Designing a nanobody against an Actinocatenispora cupin

This site on a cupin from Actinocatenispora posed a problem of mixed chemistry. Nonpolar side chains, including a tryptophan, lay among loops bearing histidines and glutamines, so a binder had to cover hydrophobic surface without stranding polar groups. The structures and all effects on binding described here were computed, not measured.

Target sequence: MPALSYADAPTVEAHGISARPMAVPSRGSTELAIWYLTVPPHSDPQQHSVDREEVFVVRSGVLSGHIDGAAVAAGPGDALLVPPGVEFAVGNSGDEPAVALVCTSAGVTATVQGAPVTPPWSR

Starting nanobody: QVQLQESGGGLVQPGGSLRLSCAASGDVDTILVMGWYRQSPGKQRELVATIAKDGVTHHVYSVKGRFTISRENAKNAWYLQMNSLKPEDTGVYYCHAVLLFFMNSWGQGTQVTVSS

Folding the sequences together gives this model.
């Protein structure tokens, strides 16, 4: 089994947010898509859904937002679980950067305002 | 960052038409979904229509058949053709974009007034 280097991971960055794919199809995974997500303070994304289960495991800082209309927050060591098809927005309402490991299925597709979007960081 | 600028609002009589335009500049390659919202006085901003990069459109029920969203990729622009306008369509219309990582960008708004 190959070791997948953090240093060699292709990073997707925009709007102060970065995703660093670790285990994704372009790096040889077949079933999972896993990346580090760095979220700057005061990030409030648009509600969307994903067609596969998605988990945010918080490594530092606090992630906050809404899942299926319920307010949520998670700090280091905790996780947020988003079921398939549920509207959610997970960002960072705090004053410190947050880092999470995000885990979902290979081939995940998001829907935002009725439009399908394939996240480039998951491929 | 992505900047959005609306144009094309104005005063029209009931049954009239207007065409709104939105021009995007900046990191336009990060735009995932383009759209229009509106806000009537004293009410919350509401979605009107969206168009995805692949051309798939969505219109809310109250405007379906009367309004049509479209896009012009070469100009990084999208449009709202508004026909058969009614007084209840009066409000400030905002162009909107969903960006990479699902971030939002908003225009400043353009006034549409439908009055006899």
């Amino acid at each position: 089994m190959p070791a997948l280097s953090y240093a060699d991971a292709p990073t997707v960055e925009a709007h102060g947010i970065s995703a660093r794919p670790m285990a994704v199809p372009s790096r040889g995974s077949t079933e999972l898509a896993i990346w580090y997500l760095t979220v700057p303070p005061h990030s409030d994304p648009q509600q969307h859904s994903v067609d596969r289960e998605e988990v945010f495991v918080v490594r530092s800082g606090v992630l906050s937002g809404h899942i299926d209309g319920a307010a949520v927050a998670a700090g280091p060591g905790d996780a947020l679980l988003v079921p398939p098809g549920v509207e959610f927005a997970v960002g960072n309402s705090g004053d410190e950067p947050a880092v999470a490991l995000v885990c979902t299925s290979a081939g995940v597709t998001a829907t935002v305002q009725g439009a399908p979007v394939t996240p480039p960081w998951s491929r | 960052q992505v900047q959005l600028q609306e144009s094309g609002g104005g005063l029209v009589q009931p049954g009239g038409s207007l065409r709104l335009s939105c021009a995007a500049s900046g990191d336009v390659d990060t735009i995932l979904v383009m759209g229009w919202y509106r806000q009537s006085p004293g009410k919350q901003r509401e979605l009107v229509a969206t168009i995805a990069k692949d051309g798939v459109t969505h219109h809310v029920y109250s405007v379906k058949g009367r309004f049509t969203i479209s896009r012009e990729n070469a100009k990084n622009a999208w449009y709202l053709q508004m026909n058969s306008l009614k007084p209840e369509d009066t409000g400030v219309y905002y162009c909107h974009a969903v960006l990479l990582f699902f971030m939002n960008s908003w225009g400043q708004g353009t006034q549409v007034t439908v009055s006899s």

Residues are numbered sequentially along each chain, not by an antibody scheme. At the start, the binder's CDR3 supplied most of the interface through residues 98 to 103, with further contacts from CDR1, CDR2 and the framework. Each step edited the parent, the best design so far, and was judged against it.

1. F101L was expected to leave binding about as it was. In CDR3, leucine kept the phenylalanine's contacts with target Val12, Ile17, Ser18, Ala19 and Trp121 but lost Glu13, Ala14 and Leu37. New packing elsewhere, including binder Leu32 against target Trp121, may have compensated. The edit was not kept.

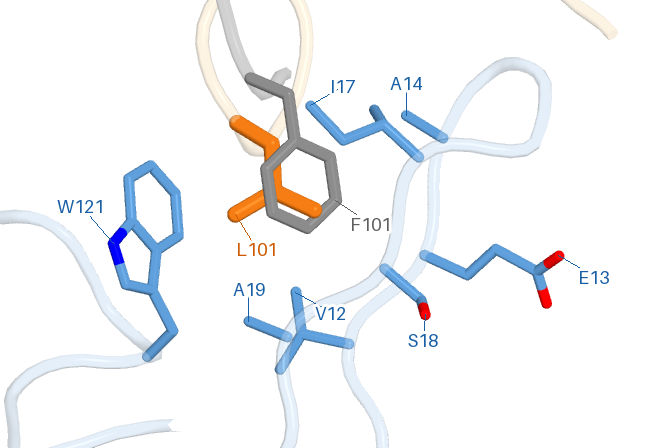
F101L, with the old side chain gray and the new one orange, beside target residues in blue, including Val12, Ile17 and Trp121. Throughout, dashed lines are the polar contacts of just the one model drawn; the text goes by what most predictions agree on, which may be fewer bonds.

2. The predicted outcome of L100N+F101L+M103V was a large loss of binding. The pose shifted, and binder residue 101 left the patch around target Ile17, taking over from its neighbour Phe102 both the His48 contact and the backbone hydrogen bond to target Gln46. Binder Asn100 bonded to the backbone of target Ala14 but lacked leucine's contact with Pro120, while binder Val103 lost target Ser43 and Pro45. No single edit could be blamed, and the parent stood.

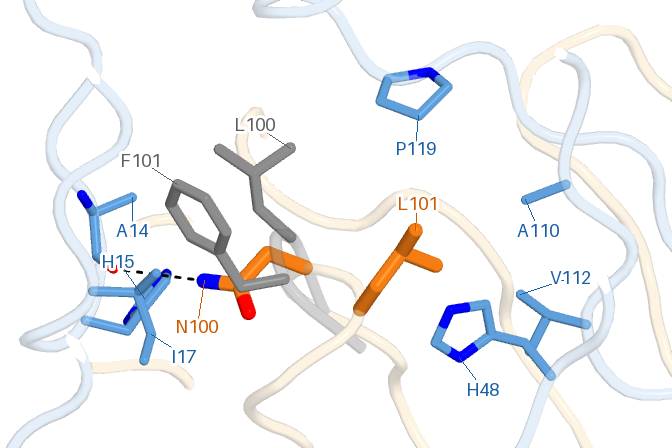
L100N and F101L with target Ala14, Ile17, His48 and Ala110.

3. L100H amounted to a neutral change in predicted binding. Histidine lay against target Ala14, Pro120 and Trp121 just as leucine had, suggesting that this CDR3 position could accept a more polar ring. Leucine stayed.

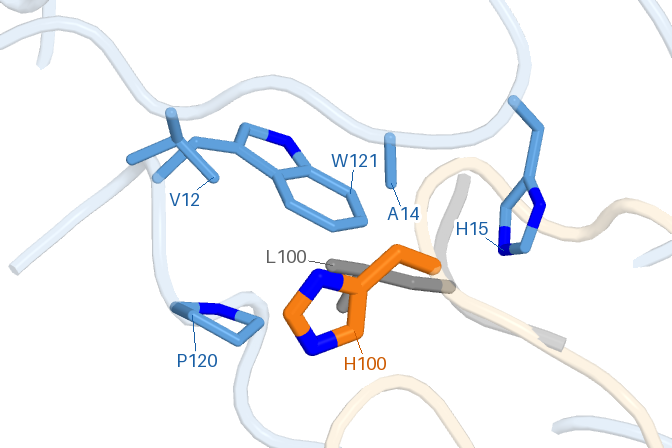
L100H beside target Ala14, Pro120 and Trp121.

4. T30V was expected to make little difference to binding. In CDR1, threonine had rested against target His15 and hydrogen-bonded to it, whereas valine only grazed Ala14 and His15. Either that bond was worth little or new packing elsewhere offset its loss. The parent was unchanged.

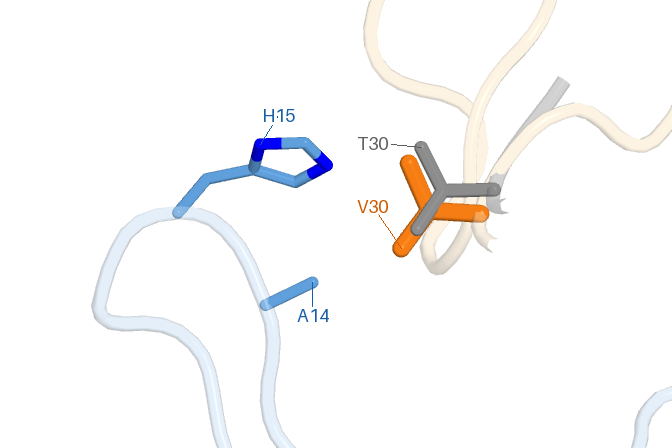
T30V near target Ala14 and His15.

5. The computed outcome of D54G was no real change in binding. The CDR2 aspartate had only brushed target Pro116, and glycine made no lasting contact, so there was probably little to lose. The edit was set aside.

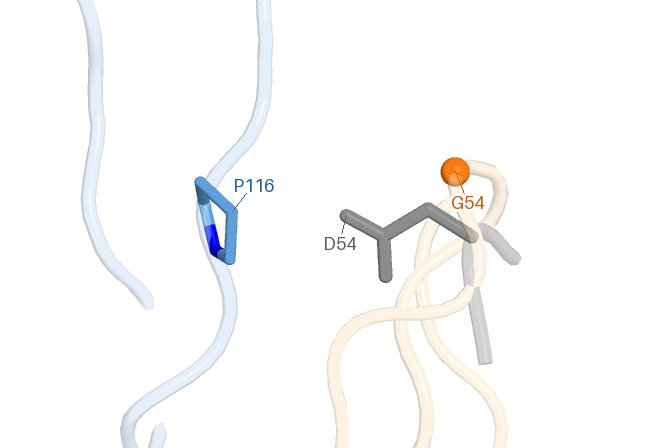
D54G near target Pro116.

6. F101R came out neutral for predicted binding. In a shifted pose, arginine kept only target Ile17 from the phenylalanine's contacts and hydrogen-bonded to the backbone of target Asp44 and Val90. Polar bonds may thus have replaced nonpolar packing at no net gain. Phenylalanine was retained.

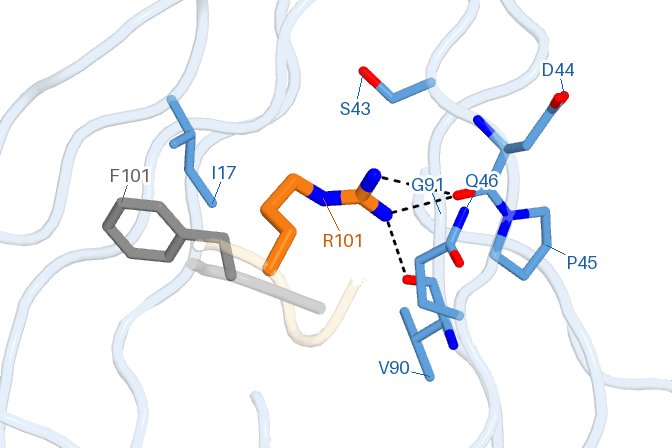
F101R with target Ile17, Asp44 and Val90.

7. T30E was expected to improve binding. Glutamate preserved the hydrogen bond to target His15 without threonine's packing. A carboxylate can be a stronger partner for histidine than a hydroxyl, which might explain a gain where valine had changed little. Contacts also moved elsewhere, with binder Val33 and Ala52 meeting target Ala115. This design became the parent.

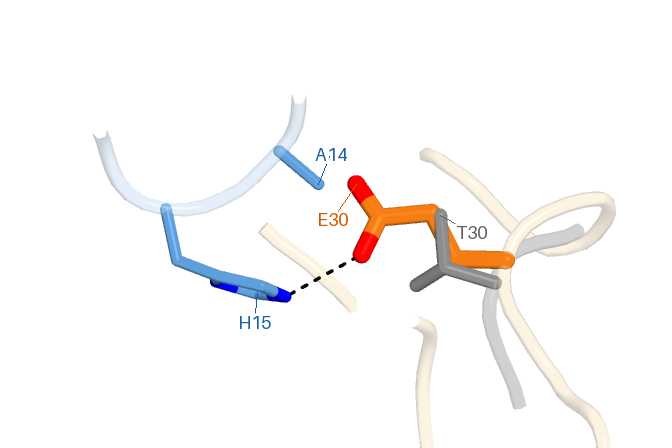
T30E near target Ala14 and His15.

8. The modelled outcome of T50I was a loss of binding. The CDR2 threonine had hydrogen-bonded to the backbone of target Gln113. Isoleucine spread across Gln113, Gly114 and Ala115, but the added packing apparently did not repay the missing hydroxyl beside that backbone. Threonine stayed.

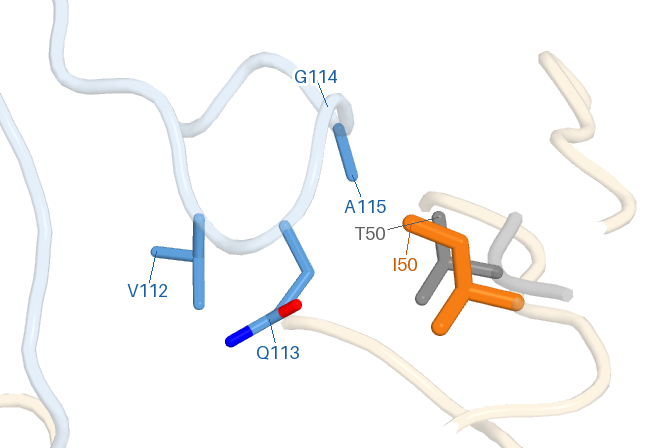
T50I against target Gln113, Gly114 and Ala115.

9. Taken together, D54E+F102Y+N104Y was a predicted improvement. Binder Tyr104 lay against target Pro45 and Gln46, where asparagine had scarcely reached Gln46. Binder Tyr102 kept the phenylalanine's backbone bond to target Gln46 and its packing with His48, Ala110, Val112 and Trp121, while binder Glu54 remained at the fringe of target Pro116. The clearest contact change was at 104, but its contribution was not isolated. All three edits were carried forward.

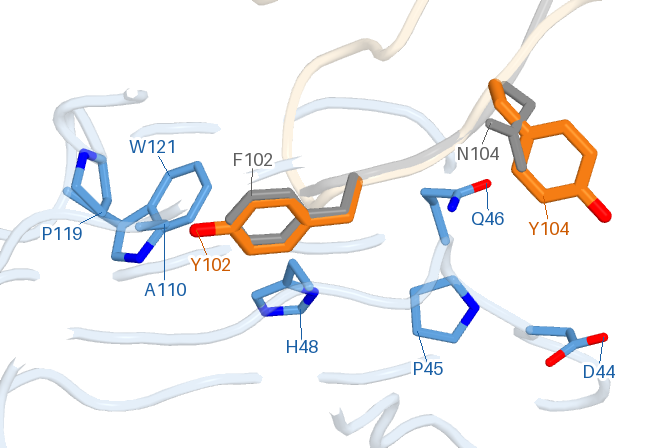
F102Y and N104Y with target Pro45, Gln46, His48 and Trp121.

10. M103K was expected to strengthen binding. This CDR3 residue kept target His15 and exchanged Ile17 and Pro45 for Gln46. The pose shifted too: binder Leu32 and Val33 gained target Pro120 and Val117, respectively, and binder Tyr37 replaced Thr50 in bonding to the backbone of target Gln113. Lysine formed no salt bridge, so the benefit may have come from this reseating. The edit entered the parent.

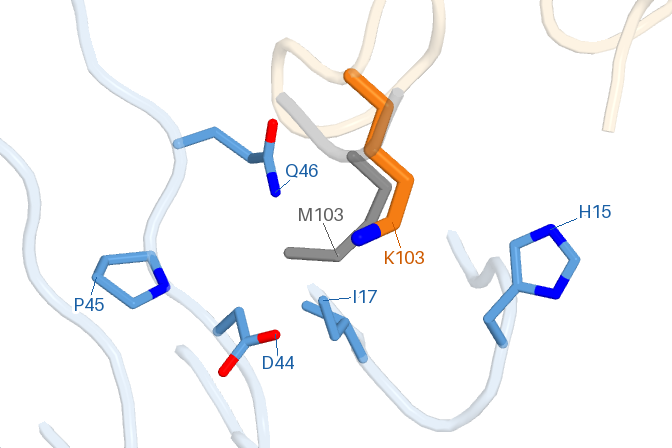
M103K among target His15, Ile17, Pro45 and Gln46.

11. The predicted outcome of V98F was a large loss of binding. Both side chains met target Val112 and Val117, so the ring found no new partner, and binder Tyr104 lost its packing against target Gln113. Crowding at this CDR3 position was plausible, though the contacts alone did not explain so steep a fall. Valine was kept.

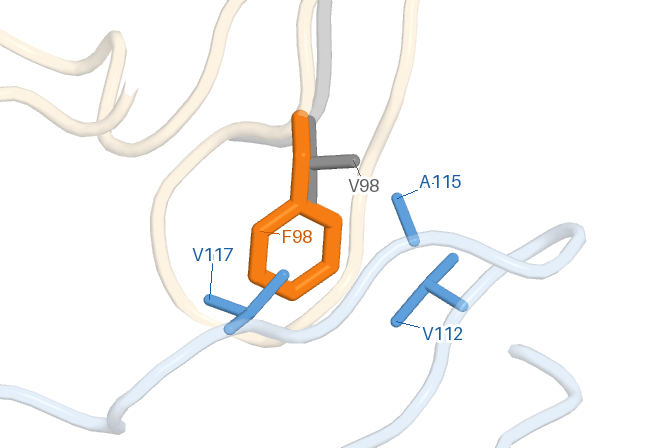
V98F beside target Val112, Ala115 and Val117.

12. K103N proved neutral in the predictions. Asparagine lost target His15 and only skimmed Gln46, which suggested that neither lysine's charge nor its packing was essential in this parent. Lysine nevertheless remained.

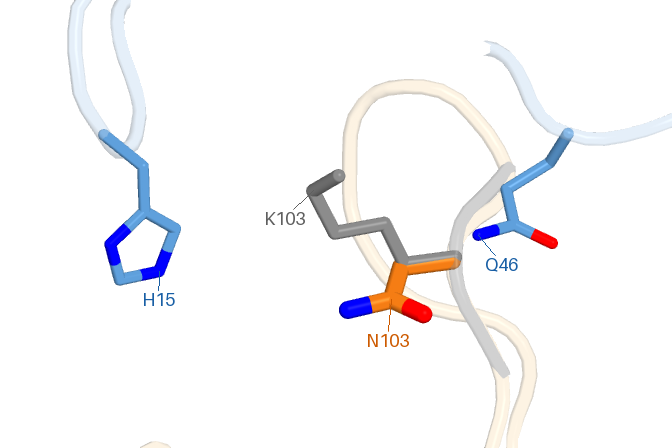
K103N near target His15 and Gln46.

13. V33L+H96W+Y102M was expected to weaken binding. In CDR1, Leu33 still met target Val117. In CDR3, Trp96 traded histidine's hydrogen bond to target Gln113 for packing across Val112, Gln113 and Ala115, and binder Met102 added target Val117 and Pro119 to the tyrosine's contacts. A salt bridge from binder Glu54 to target Arg123 also disappeared. Lost polar bonds or the missing ring at 102 could have outweighed the wider packing, but the causes could not be separated. None of the edits was kept.

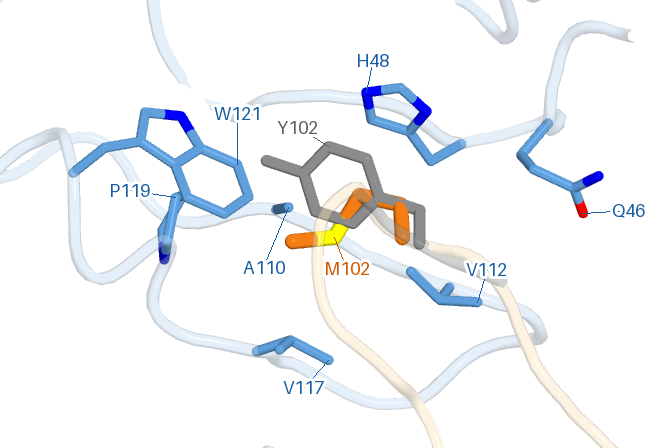
Y102M among target His48, Ala110, Val112, Val117, Pro119 and Trp121.

14. The computed outcome of Y104R was essentially unchanged binding. By now the tyrosine both lay against target Gln113 and hydrogen-bonded to it. Arginine kept a bond to Gln113 and added one to the backbone of target Gln47, but gave up the packing, while binder His96 lost its own bond to Gln113. The exchange appeared even, and the parent stood.

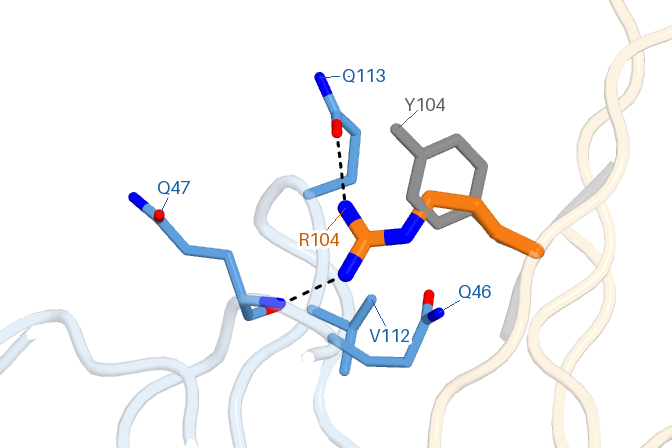
Y104R with target Gln47 and Gln113.

15. F101L, made on the current parent, was a large predicted setback. Leucine held target Ala14, Ile17 and Trp121 but lost Val12, Glu13, Ser18 and Ala19. In step 1 the same edit had preserved Val12, Ser18 and Ala19, so the later pose may have been less able to settle around a smaller side chain. Phenylalanine stayed.

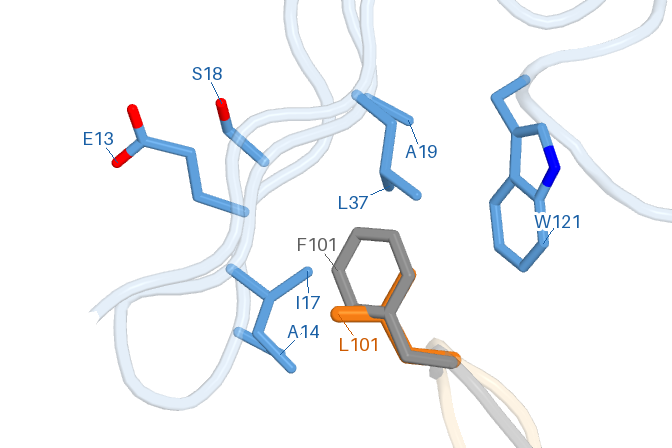
F101L with target Glu13, Ala14, Ile17, Ser18, Ala19 and Trp121.

16. K103F was expected to leave binding much the same. The ring kept target His15 and Gln46 and added Ile17 without evident benefit. With lysine, asparagine and phenylalanine performing alike, this position seemed permissive, and the parent kept lysine.

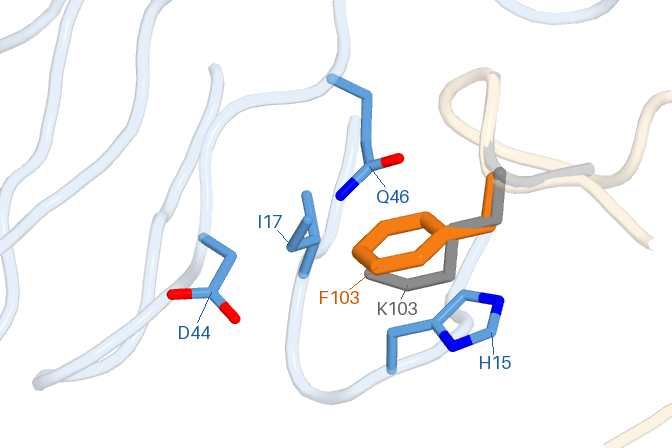
K103F beside target His15, Ile17 and Gln46.

17. The predicted outcome of Y104Q was a gain in binding. Glutamine retained both the hydrogen bond and the packing with target Gln113 and also reached Val112. In the binder's framework, Tyr37 and Trp106 closed against target Gln113, and Leu47 against target Gly114, although the bond from binder His96 to Gln113 and the salt bridge of binder Glu54 were lost. The slimmer amide may have allowed a closer fit while supplying packing that arginine had lacked. The edit was kept.

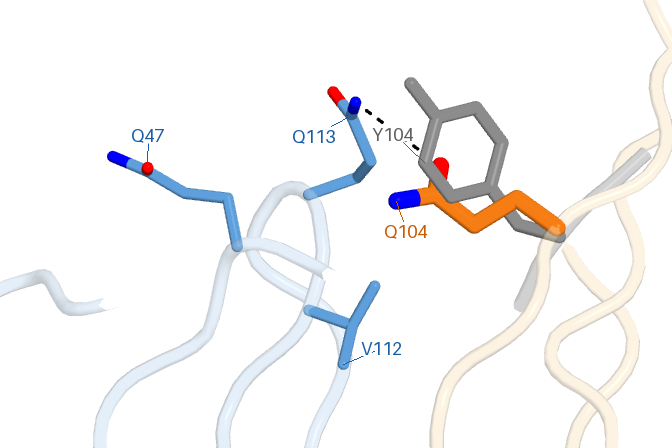
Y104Q with target Gln47, Val112 and Gln113.

The best design overall carried T30E+D54E+F102Y+M103K+N104Q. It was predicted to bind far better than the starting nanobody, and its interface was modelled with confidence.

Final nanobody: QVQLQESGGGLVQPGGSLRLSCAASGDVDEILVMGWYRQSPGKQRELVATIAKEGVTHHVYSVKGRFTISRENAKNAWYLQMNSLKPEDTGVYYCHAVLLFYKQSWGQGTQVTVSS

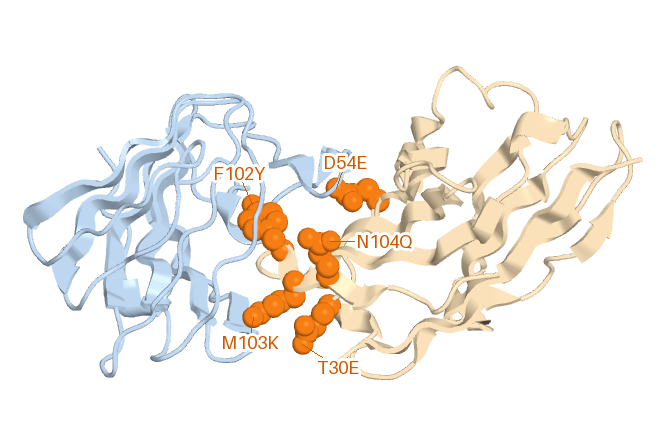
The final complex, with the target pale blue, the binder pale orange and the side chains that differ from the start as orange spheres.

For this target, the predictions favored a nonpolar CDR3 core edged with hydrogen bonds. Binder Phe101 covered the patch formed by target Val12, Ile17, Ala19 and Trp121, an aromatic residue at 102 met target His48, Ala110 and Val112, and a compact valine at 98 fitted against target Val112 and Val117. Around that core they favored glutamate at binder position 30 for target His15, glutamine at 104 for target Gln113, and threonine over isoleucine at 50. Binder positions 54 and 103 tolerated varied side chains, and 100 accepted histidine. The changes to avoid were a bulky ring at 98, a smaller side chain at 101 in the later pose, and the combined edits that displaced CDR3. Wider hydrophobic contact alone was not enough to improve predicted binding, particularly where it cost a hydrogen bond to target Gln113.